A lone tryptophan sits on a strand at the binding site of our target, a DUF2188 domain-containing protein from a Thermoleophilaceae bacterium.

Target sequence: MKAQTTLIYFGGSDTDPVWVNGTPEDIGASIQEASRARELLNASSPRGLDVRINPERVTFIRAGKDVEVPE

Starting design, a 90-residue minibinder: SNYTIADERAAKRALKKMVKTGKSYAGLVPKKDAKTMKKIYKKLLEFVKENVDDPDSASEEEMDEALMAFVYSLSDKEFKVLLKAAKALQ

Modelled complex:
């Protein structure tokens, strides 16, 4: 089954984005909510890692490729 | 699982090297894992042909995105074997 993903970019010298489960619409809304709450965004990578995102460090987001998630 | 985002990125870098050199690097993993590493390599080549229109002229960003998608498609067993090779390649 393919899963929808969002790439989160932080800028700076390390330009590799972080991949998280979810659509850009949902992740964008969550980033805004976390920023307003002065909290980290809690998300998950496609392989299930917990990822904490500082919303104040995000430069932009975009849709990633759908991924085939095993099991 | 006991891996990190850095491990996923290391796995991607190893895959990029495998594509560029045409080598599986099965010799860098324990003997018991060599067949799995060769299977990963075969799957990688097929995945790139199907998901990257022109690998020789693809941008770094296009290739990196395809290779990360491939990393996420691997089973836990396959990912752990690939990571062993990735750490040996550093």
């Amino acid at each position: 089954m393919k899963a929808q993903t969002t790439l989160i970019y932080f800028g700076g010298s390390d330009t590799d984005p972080v991949w998280v489960n979810g659509t850009p619409e949902d992740i964008g809304a969550s980033i805004q909510e976390a920023s307003r709450a002065r909290e980290l965004l809690n998300a998950s990578s496609p392989r299930g890692l917990d990822v904490r995102i500082n919303p104040e460090r995000v430069t932009f987001i975009r849709a990633g490729k759908d991924v085939e998630v095993p099991e | 699982s006991n891996y990190t985002i850095a491990d996923e990125r290391a796995a991607k870098r190893a895959l990029k090297k495998m594509v560029k050199t045409g080598k599986s690097y099965a010799g860098l993993v324990p003997k018991k894992d060599a067949k799995t590493m060769k299977k990963i390599y075969k799957k990688l080549l097929e995945f790139v042909k199907e998901n990257v229109d022109d690998p020789d002229s693809a941008s770094e960003e296009e290739m990196d995105e395809a290779l990360m998608a491939f990393v996420y498609s691997l089973s836990d067993k396959e990912f752990k074997v690939l990571l062993k090779a990735a750490k040996a390649l550093q």

Every structure and effect on binding here is computed, presumably a reasonable guess but never a measurement. Each step makes replacements in the binder and is judged against the running best.

## Step 1: Lys12Leu

Q: Does Lys12Leu, in helix 1, weaken the interaction with the target?

A: No, the predicted interaction tightens, and Leu12 is carried forward. Lysine's salt bridge to target Asp16 gives way to leucine packing against target Pro17, whose nonpolar ring plausibly suits a greasy neighbor. Binder Arg13 now lies against Asp16.

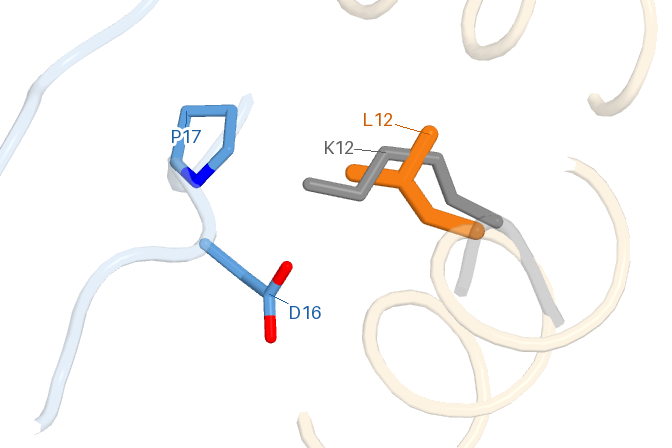
Lys12Leu, with the old side chain gray, the new one orange, and target Asp16 and Pro17 blue. In every panel, a dashed line is a polar contact in that particular model; the text goes by what most predictions agree on, which may be fewer bonds.

## Step 2: Tyr72Glu

Q: Is Tyr72Glu, in helix 3, expected to enhance or reduce affinity?

A: It is expected to reduce it. Tyrosine covers target Trp19, Pro46, Arg47 and Val67. Of that packing, glutamate keeps only Trp19, and its charge is probably a poor match for this largely nonpolar patch.

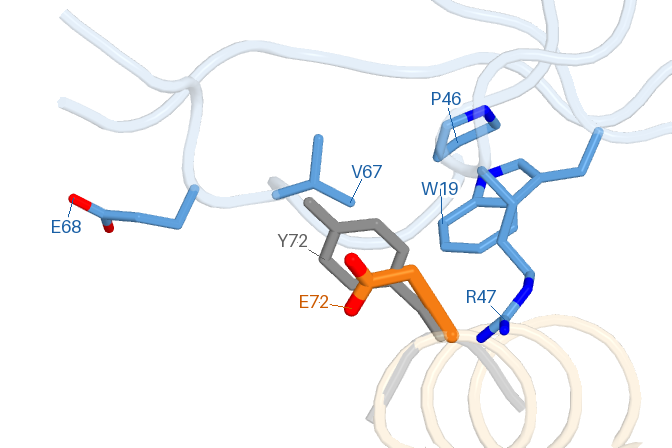
Tyr72Glu beside target Trp19, Pro46, Arg47 and Val67.

## Step 3: Glu61Lys

Q: Is binding preserved with Glu61Lys, in helix 3?

A: No, predicted binding drops sharply, and no reliable bound arrangement emerges. Glutamate rests against target Tyr9, Phe60 and Arg62, so a positive lysine may be repelled by the arginine.

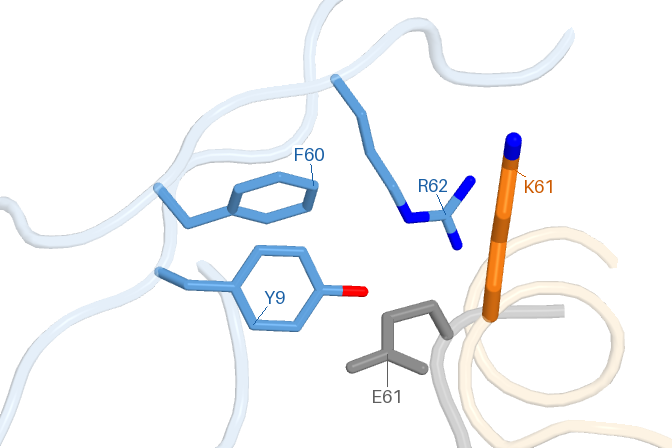
Glu61Lys near target Tyr9, Phe60 and Arg62.

## Step 4: Tyr3Gln, Asp64Ile, Ala69Asp

Q: Are Tyr3Gln, Asp64Ile and Ala69Asp tolerated without loss of affinity?

A: No, much predicted affinity is lost, and the binder's placement becomes uncertain. Binder Tyr3 and Asp64 normally hydrogen-bond to target Arg47 and Tyr9 respectively, while Ala69 touches target Lys65. Any of these replacements could be responsible.

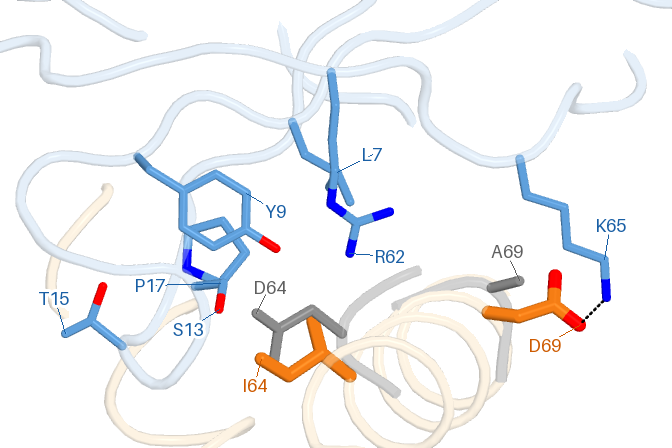
Asp64Ile and Ala69Asp with target Tyr9, Pro17 and Lys65.

## Step 5: Glu8Lys, Ala66Gln, Met68Tyr

Q: Do Glu8Lys, Ala66Gln and Met68Tyr weaken the interaction?

A: Yes, the modelled interaction weakens greatly, leaving no dependable complex. Beforehand, binder Met68 leans on target Trp19, while Glu8 and Ala66 only graze the target. Their effects cannot be separated here.

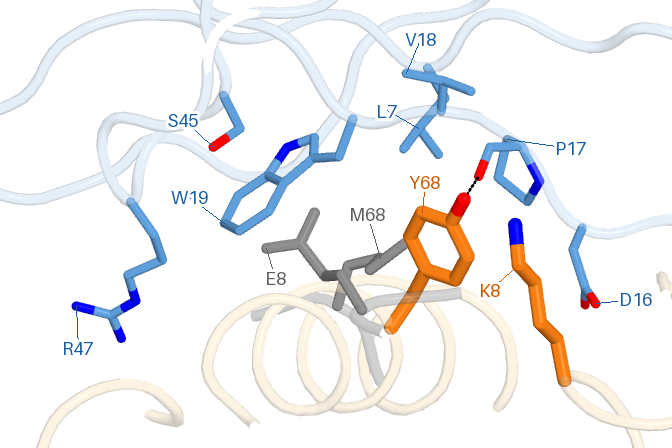
Met68Tyr and Glu8Lys around target Trp19, Ser45 and Arg47.

## Step 6: Glu8Met

Q: Is Glu8Met, in helix 1, expected to raise or lower affinity?

A: It is expected to lower it steeply, with the docking left uncertain. Glutamate only brushes target Trp19, Ser45 and Arg47, so the contacts do not explain such a loss.

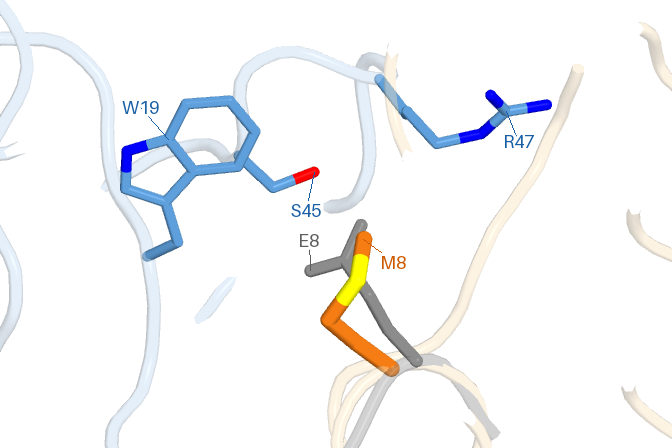
Glu8Met near target Trp19, Ser45 and Arg47.

## Step 7: Asp64Tyr

Q: Is binding preserved with Asp64Tyr, in helix 3?

A: No, predicted binding is greatly reduced, with no convincing fit. Aspartate hydrogen-bonds to target Tyr9 and nestles against target Pro17. A bulky ring may not fit between them.

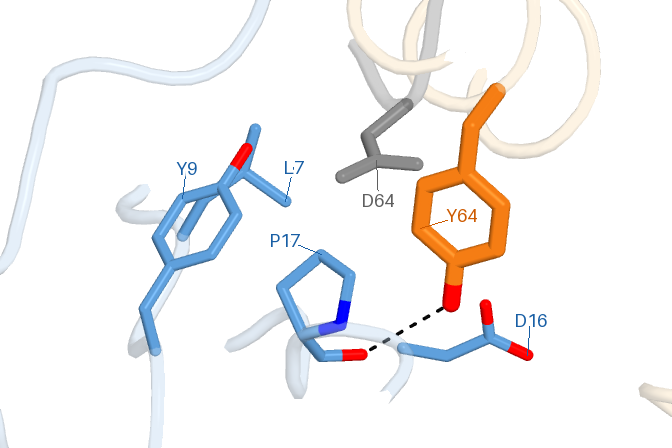
Asp64Tyr beside target Tyr9 and Pro17.

## Step 8: Phe79Ala

Q: Is Phe79Ala, in helix 4, tolerated without loss of affinity?

A: No, computed affinity falls a long way. Both side chains merely skim target Arg47, so the contacts offer no explanation. The larger one may support the binder's own fold.

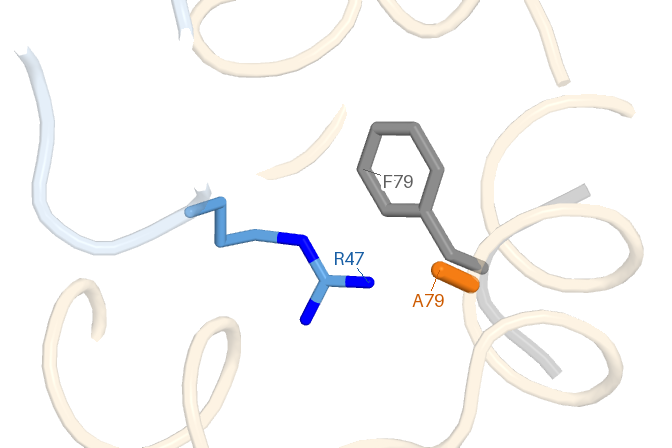
Phe79Ala near target Arg47.

## Step 9: Met68Phe

Q: Does Met68Phe, in helix 3, weaken the interaction?

A: No, the predicted interaction tightens, and Phe68 joins the running best. Methionine rests on target Trp19 alone, whereas phenylalanine also reaches target Leu7 and Pro17. Its broad ring seems to fill this hydrophobic patch better.

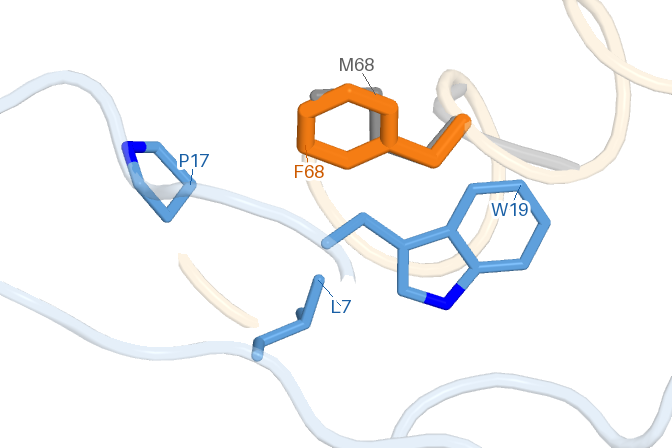
Met68Phe with target Leu7, Pro17 and Trp19.

## Step 10: Arg9Lys, Phe68Val

Q: Are Arg9Lys and Phe68Val expected to enhance or reduce affinity?

A: Together they are expected to reduce it. Lysine keeps arginine's salt bridge to target Asp14 but loses its hydrogen bonds to the backbone of target Asp16 and Pro17. The smaller valine misses Pro17. Either loss could matter.

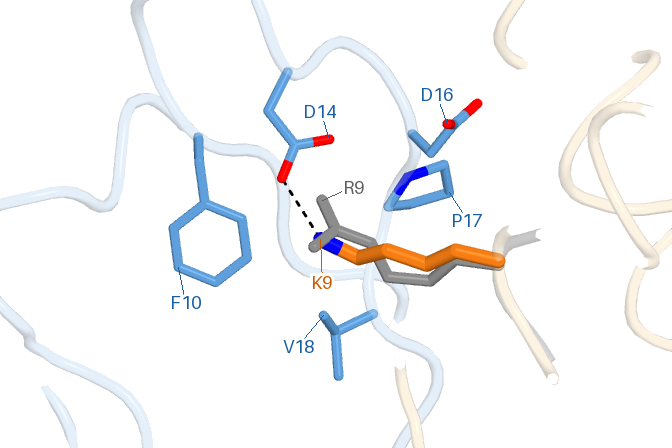
Arg9Lys beside target Asp14, Asp16, Pro17 and Val18.

## Step 11: Glu8Ser

Q: Is binding preserved in the Glu8Ser variant?

A: No, modelled binding falls sharply, and the binder cannot be placed reliably. In the running best, Glu8 now lies against target Leu49. Since both serine and methionine fare badly, the negative charge may matter, perhaps because target Arg47 is nearby.

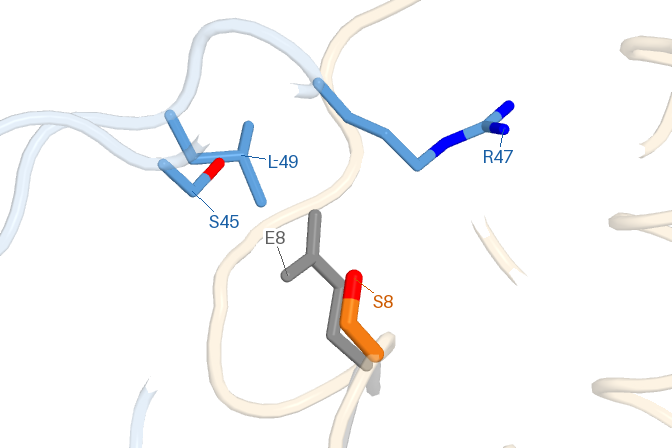
Glu8Ser near target Ser45, Arg47 and Leu49.

## Step 12: Tyr3Asp, Glu62Trp, Phe68Ile

Q: Are Tyr3Asp, Glu62Trp and Phe68Ile tolerated without loss of affinity?

A: No, predicted affinity plunges, and the complex is uncertain. The binder gives up the Tyr3 ring on target Arg47 and Leu49 and the Phe68 ring on target Trp19, while its Glu62 has little contact to lose. No single cause is isolated.

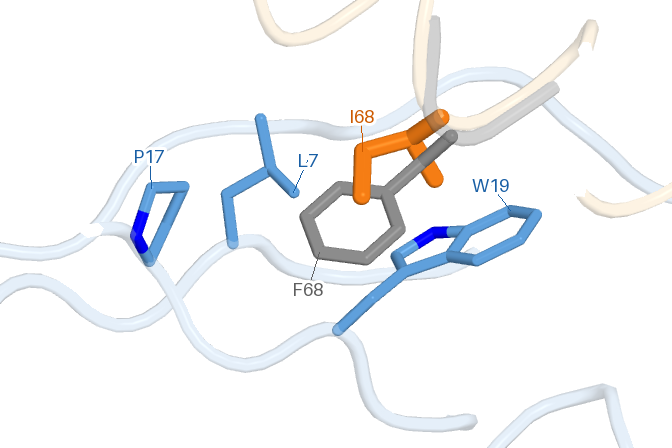
Phe68Ile with target Leu7, Pro17 and Trp19.

## Step 13: Glu8Trp, Glu62Thr, Tyr72Phe

Q: Do Glu8Trp, Glu62Thr and Tyr72Phe weaken the interaction?

A: Yes, the computed interaction is far weaker, with no trustworthy docking. Phenylalanine lacks the hydroxyl that presumably bonds binder Tyr72 to the backbone of target Glu68. However, steps 6 and 11 suggest that losing binder Glu8 could be enough.

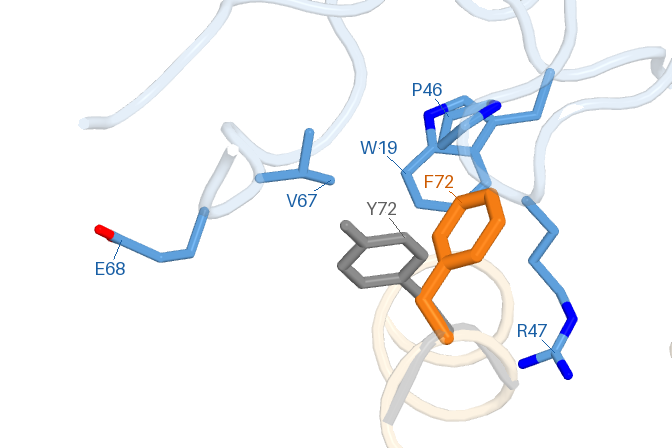
Tyr72Phe among target Trp19, Pro46, Val67 and Glu68.

## Step 14: Tyr3Leu, Ala66Asn

Q: Are Tyr3Leu and Ala66Asn expected to raise or lower affinity?

A: They are expected to raise it, and both are kept. In the binder's opening loop, leucine loses tyrosine's hydrogen bond to target Arg47 and only grazes target Leu49. In helix 3, Asn66 gains a hydrogen bond to target Lys65, and binder Glu65 gains a salt bridge to it. These gains may outweigh the loss, though neither replacement is tested alone.

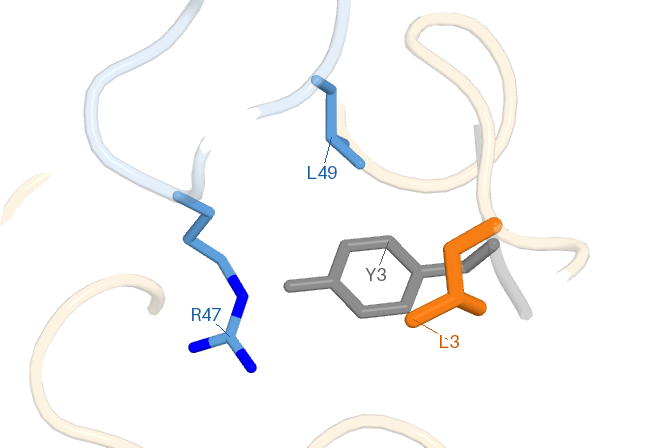
Tyr3Leu beside target Arg47 and Leu49.

## Step 15: Glu61Gln, Glu65Tyr, Phe79Leu

Q: Is binding preserved with Glu61Gln, Glu65Tyr and Phe79Leu?

A: Predicted binding is preserved and improved, so all three carry forward. Tyrosine trades salt bridges with target Arg62 and Lys65 for packing along target Ala63, Gly64 and Lys65, where small residues may leave room for a flat ring. Glutamine stays on target Tyr9 and Phe60, and leucine on target Arg47. The credit belongs to the set.

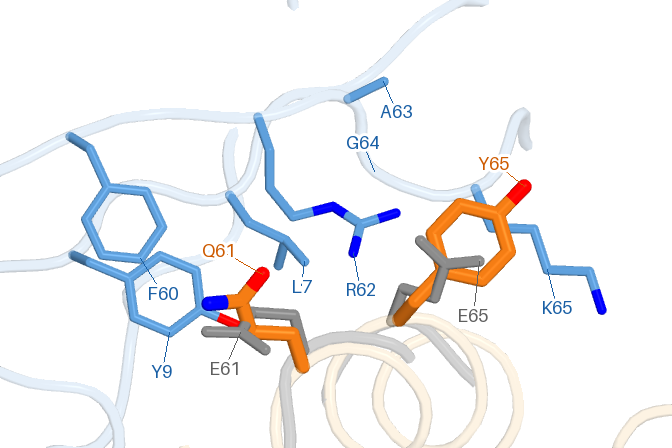
Glu65Tyr and Glu61Gln with target Tyr9, Phe60 and Arg62 through Lys65.

## Step 16: Tyr65Glu, Phe68Met

Q: Are the reversions Tyr65Glu and Phe68Met tolerated without loss of affinity?

A: No, predicted affinity declines. Glutamate recovers its salt bridges but leaves target Ala63 and Gly64, while methionine lets go of target Leu7 and Pro17. Taken together, the rings' packing appears more valuable than the restored charge pairs.

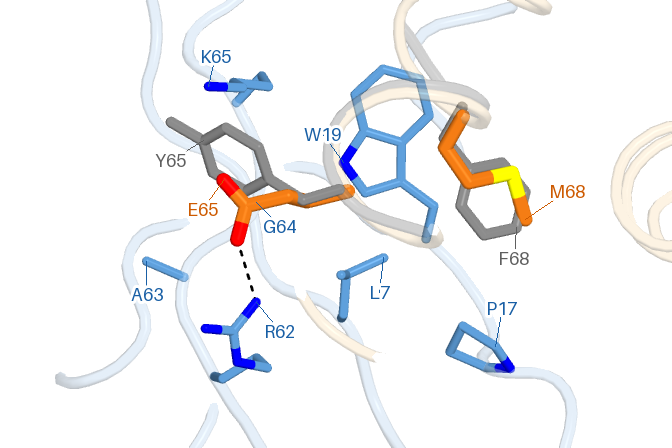
Tyr65Glu and Phe68Met near target Leu7, Pro17, Trp19 and Lys65.

## Step 17: Thr4Ile

Q: Does Thr4Ile, in the opening loop, weaken the interaction?

A: Yes, the modelled interaction weakens severely, and the binder's position is unresolved. Threonine scarcely meets target Leu49, so its contacts do not account for this.

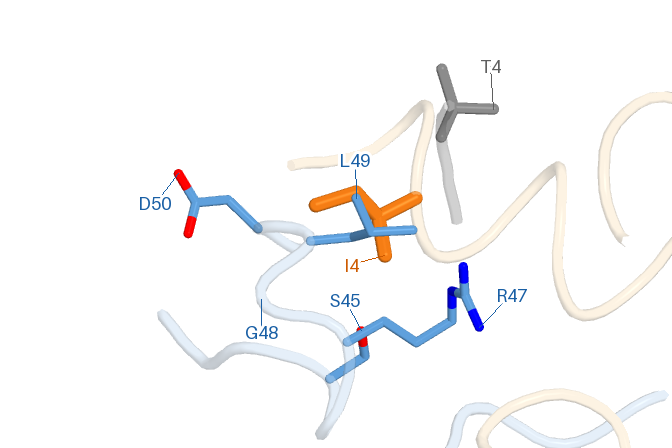
Thr4Ile near target Arg47, Gly48 and Leu49.

## Step 18: Tyr65Glu, Phe68Met, Asp76Asn

Q: Are Tyr65Glu, Phe68Met and Asp76Asn expected to enhance or reduce affinity?

A: They are expected to reduce it. The ring packing disappears as in step 16, and in helix 4, neutral asparagine swaps aspartate's salt bridge with target Arg47 for a hydrogen bond. Whether that adds a cost is unclear.

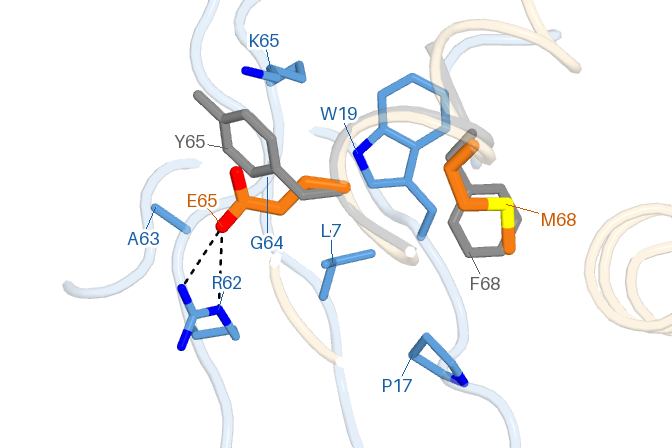
Tyr65Glu and Phe68Met with target Trp19 and Arg62 through Lys65.

## What this target wants

The best design comes from step 15 and carries Tyr3Leu, Lys12Leu, Glu61Gln, Glu65Tyr, Ala66Asn, Met68Phe and Phe79Leu. It is predicted to bind far better than the start, with a confidently modelled interface.

Final sequence: SNLTIADERAALRALKKMVKTGKSYAGLVPKKDAKTMKKIYKKLLEFVKENVDDPDSASEQEMDYNLFAFVYSLSDKELKVLLKAAKALQ

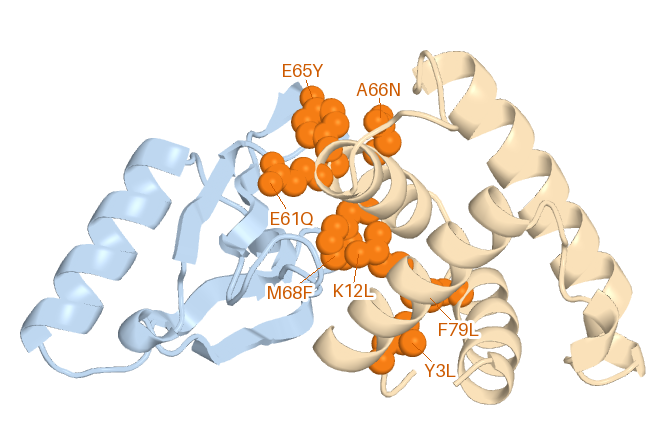
The final complex, with the target pale blue, the binder pale orange and the changed side chains as orange spheres.

The predictions favor an aromatic face on binder helix 3: Phe68 on target Leu7, Pro17 and Trp19, Tyr72 on target Trp19 and its neighbors, and probably Tyr65 along target Ala63 to Lys65. They also favor leucine over lysine at binder position 12, although its Pro17 contact is absent from the final model.

Around that face, they favor specific polar partners. Binder Glu8 ends up hydrogen-bonded to target Ser45, and binder Asp64 to target Tyr9. Less directly tested are binder Arg9 on the target backbone, Asn66 on target Lys65, and Asp76 on target Arg47.

In the binder, the predictions argue against lysine at 61, a bulky ring at 64, glutamate at 72 and isoleucine at 4. They also discourage replacing Glu8 or shrinking position 79 to alanine, so a light contact does not mean a position is free to change.